# Designing a minibinder against a ChsH2 OB-fold protein

The target was a ChsH2 C-terminal OB-fold domain-containing protein from Coriobacteriales. Its site combined aromatic residues from helix and strands with loops bearing acidic side chains, prolines and exposed backbone.

Target sequence: MLLEDMEPIAKKFYDGVAEGKYLGRKCVECGAIEFPPHLGCNACGCADTEWVELSGRGTLESFTVPGIQNDKPYLKSVEPYGYGKVRLDEGPEYTFVIFCGKKRVVRGLQERLYKGHEEIRVHAMPIKRVTPLKPGSDETIEWYELCFQLDEAGEA

The 64-residue starting minibinder: DYRAREREYGRRLREAAQLINEGAPDAEVERALDELGDEVPYFEPFVIFVFSLEARYAERKRRR

All structures and binding effects described here were computed, not measured. Each candidate was built on the template, meaning the best design so far, and compared with it; substitutions were carried forward only where stated.

## 1. P45A/R56A

Binder Pro45 rested against target Met6, Tyr14 and Trp143. Binder Arg56 formed a salt bridge with target Glu34, hydrogen-bonded to the Leu39 and Gly40 backbone, and touched Asn42. The variant showed reduced predicted binding.

Ala45 lost target Met6, and Ala56 kept only Asn42. Both shorter side chains gave up contacts, so either could have been responsible.

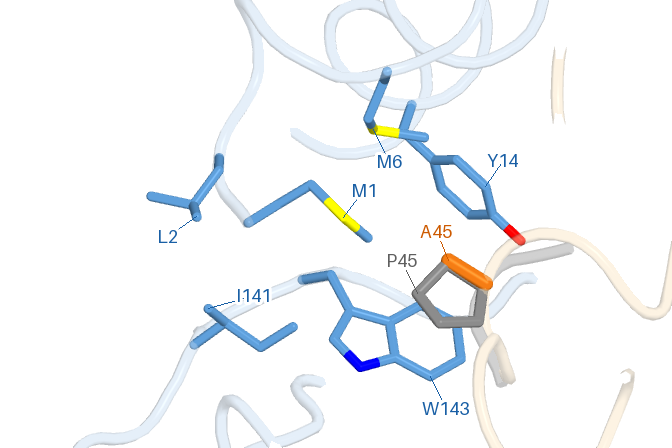
P45A near target Met6, Tyr14 and Trp143, with the old side chain gray, the new one orange and target residues blue. Throughout, dashed lines are the polar contacts of just the one model drawn; the text counts only contacts that most of the models share.

## 2. L53H/R56H

Binder Leu53 lay against target His38, while Arg56 reached target Glu34 and the following loop. The pair was expected to weaken binding greatly.

The binder could not be placed reliably, leaving no contacts to interpret. Histidine, shorter and mostly neutral, may have been a poor stand-in for arginine.

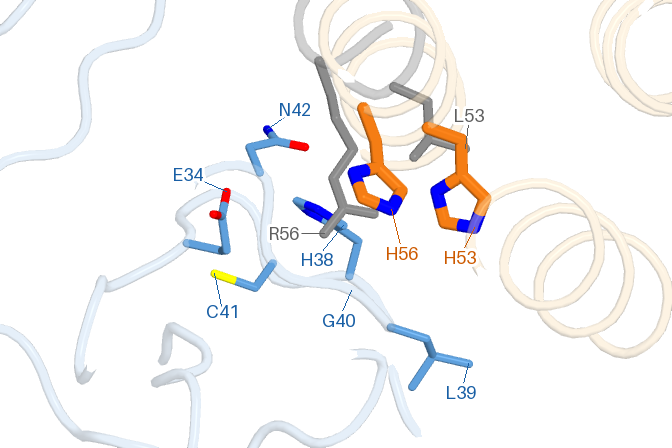
L53H/R56H beside target Glu34, His38 and Asn42.

## 3. Y2V/I48Y

Binder Tyr2 touched target Leu133 and Lys134, hydrogen-bonding to the former's backbone. Binder Ile48 sat among target Phe13, Pro36 and Tyr94. The variant was predicted to bind far less tightly than the template.

Val2 kept only a nonpolar contact with target Leu133, while Tyr48 retained its neighbours and added target Phe96. The lost hydrogen bond at position 2, or crowding at 48, may have outweighed that gain.

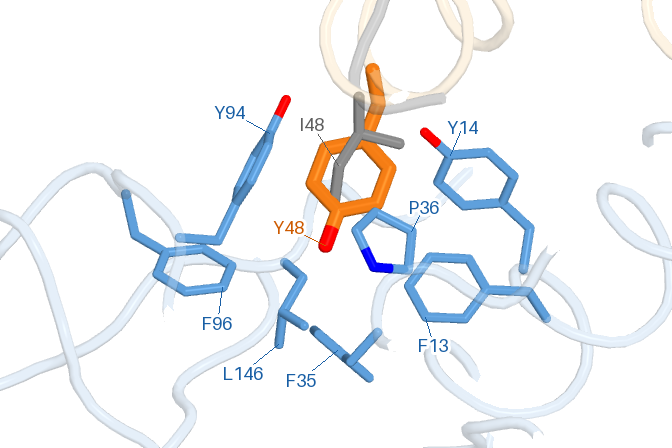
I48Y among target Phe13, Pro36, Tyr94 and Phe96.

## 4. E44Y/R56Y

Binder Glu44 and Arg56 formed salt bridges with target Arg129 and Glu34, respectively. As modelled, the variant associated with the target less readily than the template did.

Tyr44 stayed against target Trp143, and Tyr56 lay along target His38, Gly40, Cys41 and Asn42. Both salt bridges were gone, and aromatic contact apparently did not compensate.

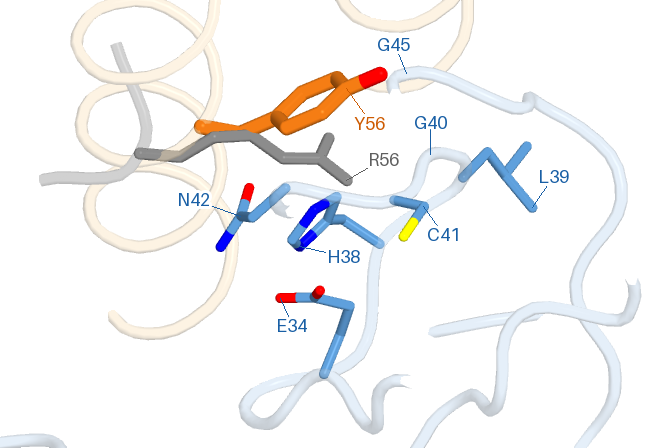
R56Y near target Glu34, His38 and Asn42.

## 5. F46K/L53F

Binder Phe46 covered target Met6 and Glu7, and Leu53 met target His38. The variant showed sharply reduced computed binding.

No dependable bound arrangement emerged. Lysine might seem suited to target Glu7, but it removed a ring from a partly nonpolar patch, a plausible cost. The effect of L53F could not be separated.

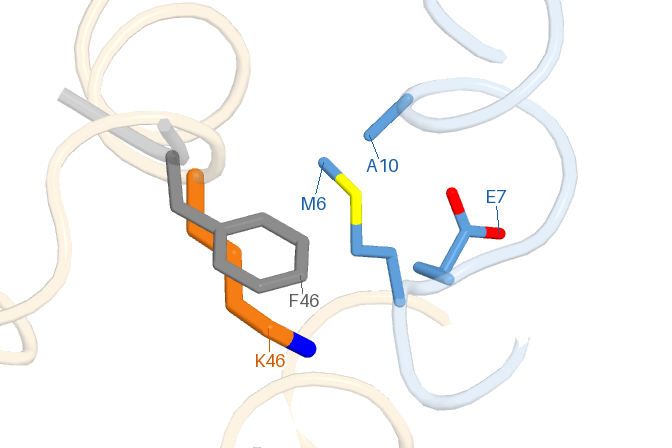
F46K beside target Met6, Glu7 and Ala10.

## 6. F49L/R56T

Binder Phe49 nestled among target Ala10, Phe13, Tyr14 and Pro36 to His38, while Arg56 paired with target Glu34. These substitutions were expected to weaken binding severely.

The complex was too uncertain to read. Leucine may have underfilled the ring's pocket, and threonine lacked arginine's reach and charge.

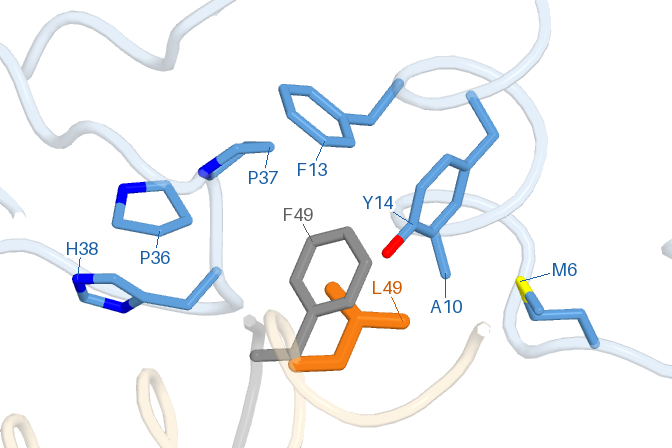
F49L among target Ala10, Phe13, Pro36 and His38.

## 7. E6D

Binder Glu6 touched Leu2 at the target's N-terminus. The variant was predicted to bind about as well as the template and was not carried forward.

Asp6 made no persistent target contact. The substitution preserved the charge, and the lost peripheral contact probably contributed little.

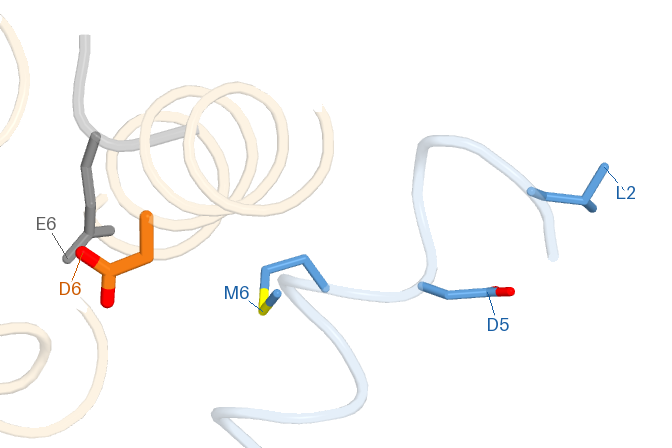
E6D near target Leu2, Asp5 and Met6.

## 8. N21T/S52G

Binder Asn21 hydrogen-bonded to the backbone of target Cys41 and Gly45. Binder Ser52 touched target Pro36 and Tyr94 and hydrogen-bonded to His38. The variant was modelled to associate more readily and became the template.

Thr21 rested on target Gly45, and Gly52 only grazed serine's former partners. Binder Ile48 gained target Phe35, while Arg56 and Arg63 added hydrogen bonds to target Asn42 and Ala43, respectively. Removing the serine side chain may have let the third helix settle closer, although neither substitution was tested alone.

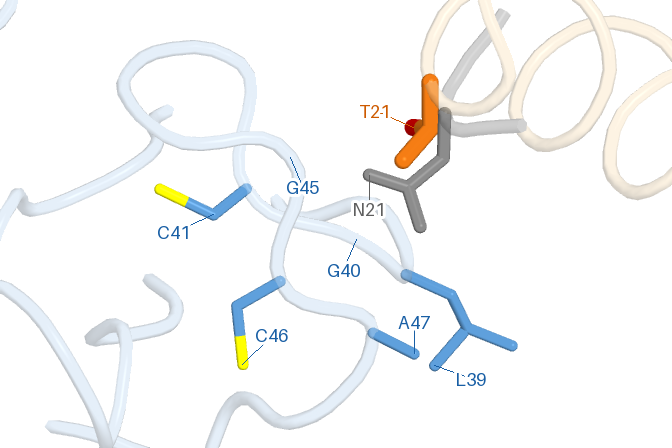
N21T beside target Gly40, Cys41 and Gly45.

## 9. F46Y

In the new template, binder Phe46 contacted target Met6, Glu7 and Ala10. F46Y was expected to improve binding and was carried forward.

Tyr46 remained against target Met6 and Glu7 and added a hydrogen bond to the Glu7 backbone. The likely benefit was a hydroxyl that found a partner while the ring still covered the surface.

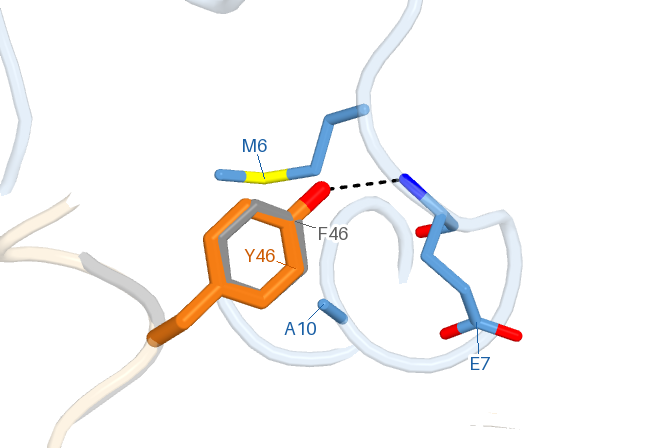
F46Y beside target Met6, Glu7 and Ala10.

## 10. R3F/L53W

Binder Arg3 brushed target Asp5 and Glu139, and Leu53 leaned on target His38. The variant was predicted to bind much less tightly than the template.

Phe3 found no lasting partner. Trp53 still met target His38, but binder Leu13 and Phe49 lost their contacts with it. The bulky indole may have displaced them, and removing a positive charge near acidic residues could also have hurt.

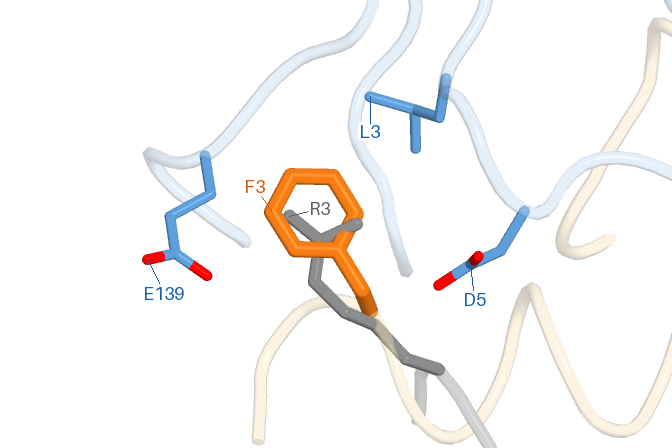
R3F near target Leu3, Asp5 and Glu139.

## 11. Y42K/F49Q

Binder Tyr42 lay on target Pro135, and Phe49 filled the pocket around target Phe13 and Pro36. The variant was computed to associate far less readily than the template.

Its position on the target was unresolved. Both substitutions put flexible polar chains where rings had met nonpolar surface, probably sacrificing hydrophobic burial.

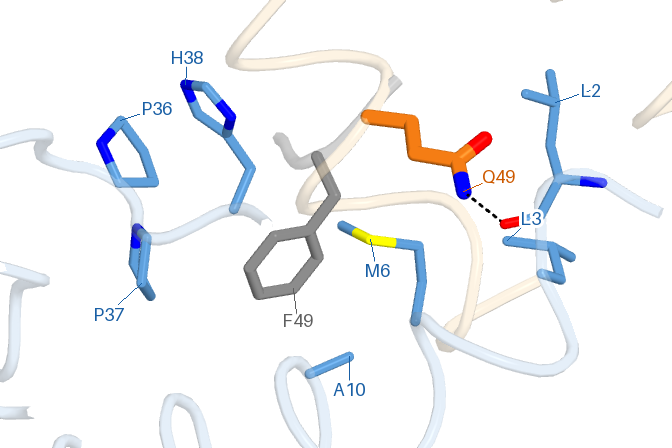
F49Q near target Ala10, Pro36, Pro37 and His38.

## 12. E44A/G52H

Binder Glu44 paired with target Arg129 and touched Trp143, while Gly52 skimmed target Pro36, His38 and Tyr94. The variant showed reduced predicted binding.

Ala44 lost the salt bridge. His52 hydrogen-bonded to the target Pro36 backbone, but binder Ile48 and Phe51 lost target Phe35 and Tyr94, respectively. The missing charge, a helix propped away by histidine, or both could explain the result.

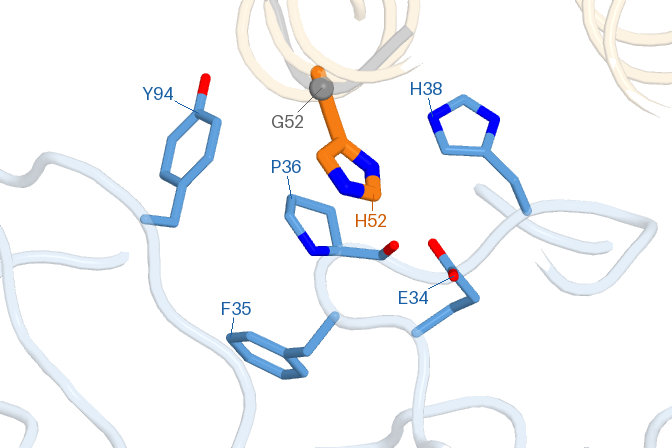
G52H beside target Pro36, His38 and Tyr94.

## 13. L53F/A55Q

Binder Leu53 touched target His38, whereas Ala55 had no stable partner. The pair was expected to improve binding, and this candidate became the template.

Phe53 stayed against target His38, and Gln55 hydrogen-bonded to the target Glu93 backbone. Binder Arg3 also gained a salt bridge with target Glu4, though Phe49 lost target Tyr14. Ring contact and glutamine's longer reach may both have helped. The result also pointed toward F46K as the liability in candidate 5, albeit on a different template.

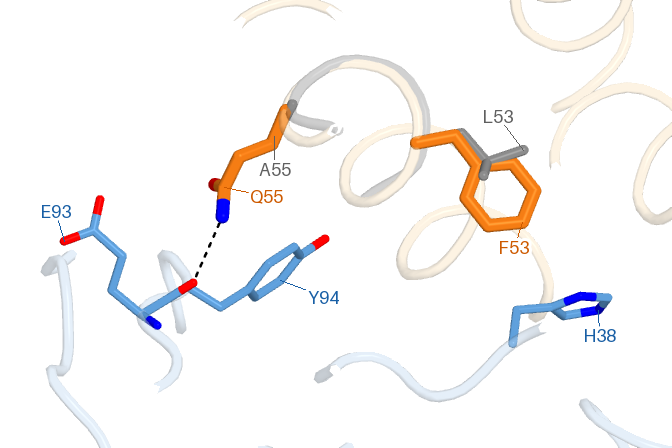
L53F/A55Q beside target His38, Glu93 and Tyr94.

## 14. P45L

Binder Pro45, early in the third helix, fitted against target Tyr14, Ile141 and Trp143, with a backbone hydrogen bond to Tyr14. The variant was predicted to bind far less tightly than the template.

No trustworthy complex was obtained. Together with the earlier alanine candidate, this suggested that proline's compact shape and rigid backbone mattered more than hydrophobicity alone.

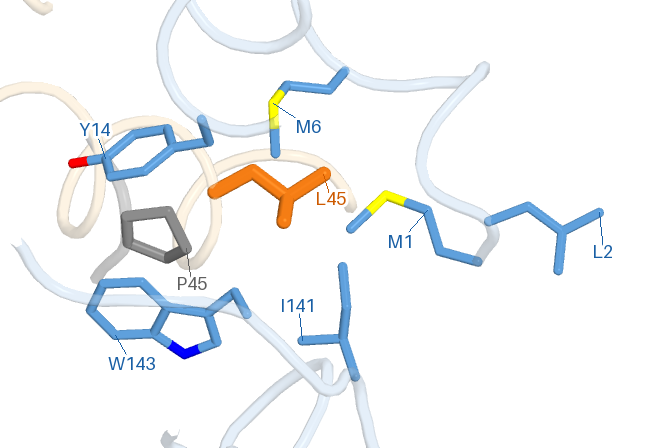
P45L among target Tyr14, Ile141 and Trp143.

## 15. R14I/F51L

Binder Arg14 formed a salt bridge with target Glu7 and lay along His38 and Leu39. Binder Phe51 met target Tyr94. The modelled variant associated less readily than the template.

Ile14 touched only target Glu7, without charge pairing, while Leu51 retained target Tyr94. The lost salt bridge was a plausible cause, but the smaller side chain at 51 may have contributed.

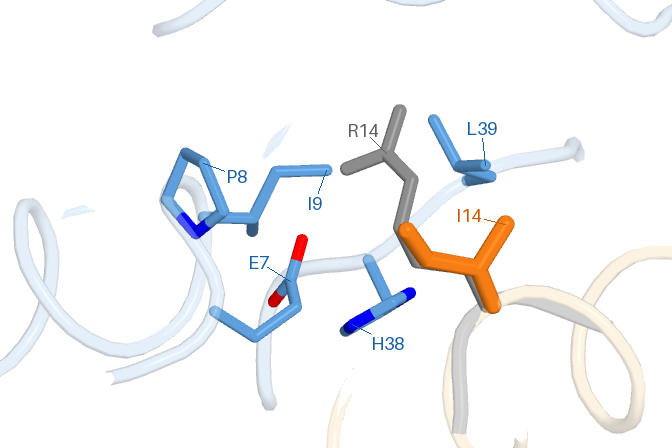
R14I near target Glu7, His38 and Leu39.

## 16. R56H

Binder Arg56 paired with target Glu34, hydrogen-bonded to the Leu39 backbone and contacted Asn42. The variant showed reduced computed binding.

His56 kept target Asn42 and touched His38, but lost Glu34 and Leu39. This single substitution supported what the earlier pairs had implied: the loop seemed to favor arginine's length, charge and hydrogen-bond donors.

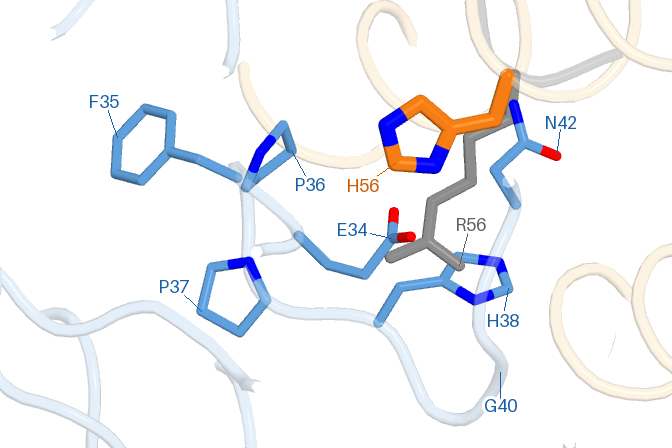
R56H beside target Glu34, His38 and Asn42.

## 17. R14L

Binder Arg14 spanned target Glu7, His38 and Leu39 from the first helix. R14L was expected to weaken binding substantially.

Leu14 kept only target Leu39, and binder Gln18, Thr21 and Phe49 also lost loop contacts. As with isoleucine, the salt bridge to target Glu7 vanished, suggesting that a hydrophobic chain could not replace this anchor.

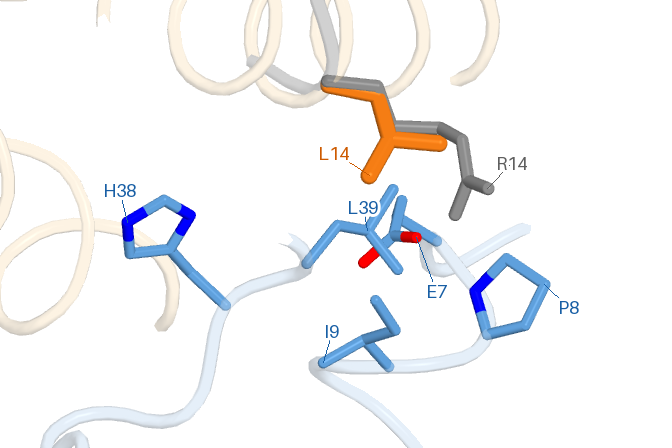
R14L near target Glu7, His38 and Leu39.

## 18. Y2R/R3L

Binder Tyr2 held target Leu133 and Lys134, and Arg3 paired with target Glu4. The variant was predicted to bind much less tightly than the template.

The binder's placement was too doubtful to assign contacts. Arg2 might have been repelled by target Lys134, while Leu3 could not form a salt bridge.

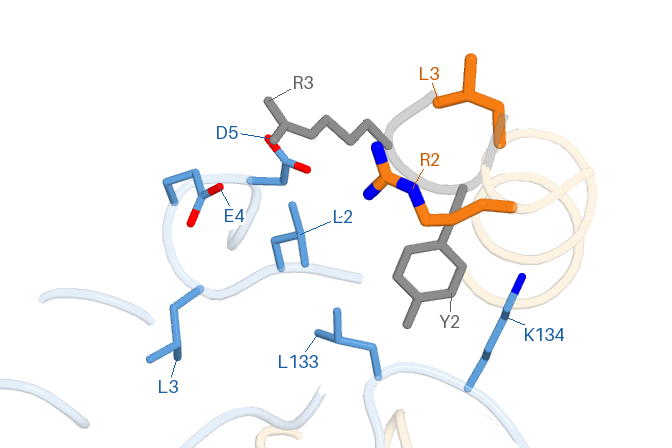
Y2R/R3L near target Glu4, Leu133 and Lys134.

## 19. I48P/R56Q

Binder Ile48 contacted target Phe13, Phe35, Pro36 and Tyr94, and Arg56 bridged to target Glu34. The variant was computed to associate far less readily than the template.

Pro48 retained only target Tyr94. Gln56 hydrogen-bonded to target His38 but lost the salt bridge. Both losses probably counted, and proline may also have distorted the helix.

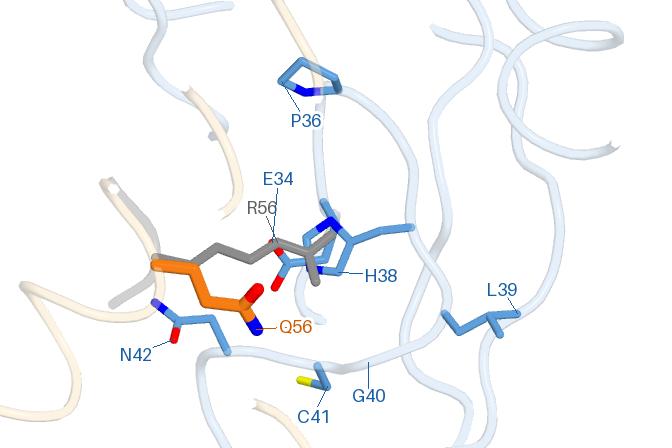
R56Q beside target Glu34, His38 and Asn42.

## The final design and what the predictions favored

The best design was candidate 13, carrying N21T/F46Y/S52G/L53F/A55Q. It was predicted to bind far better than the starting design, with a confidently modelled interface.

Final sequence: DYRAREREYGRRLREAAQLITEGAPDAEVERALDELGDEVPYFEPYVIFVFGFEQRYAERKRRR

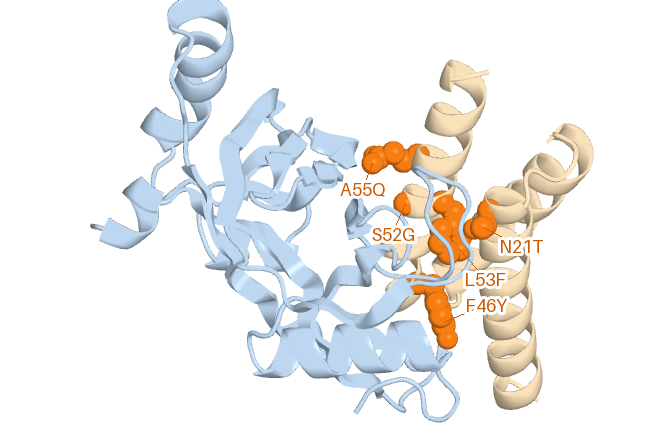
The final complex, with the target pale blue, the binder pale orange and side chains that differ from the start as orange spheres.

The predictions favored a closely fitted nonpolar core on the binder's third helix: proline at 45 against target Tyr14 and Trp143, with isoleucine at 48 and phenylalanine at 49 around target Phe13 and Pro36. Tyrosine at 46, reaching the target Glu7 backbone, was the only improvement isolated by a single substitution. Threonine at 21 with glycine at 52, and phenylalanine at 53 with glutamine at 55, were favored as pairs.

Around that core, the models preferred complementary charges, above all binder Arg14 for target Glu7 and binder Arg56 for target Glu34. Evidence for keeping binder Arg3 and Glu44, and the rings at 2, 42 and 51, came only from paired substitutions. The predictions argued against trading salt bridges for hydrophobic contact, replacing Pro45 or putting flexible polar chains at 46 or 49, and more tentatively against a bulky residue at 52 or tryptophan at 53.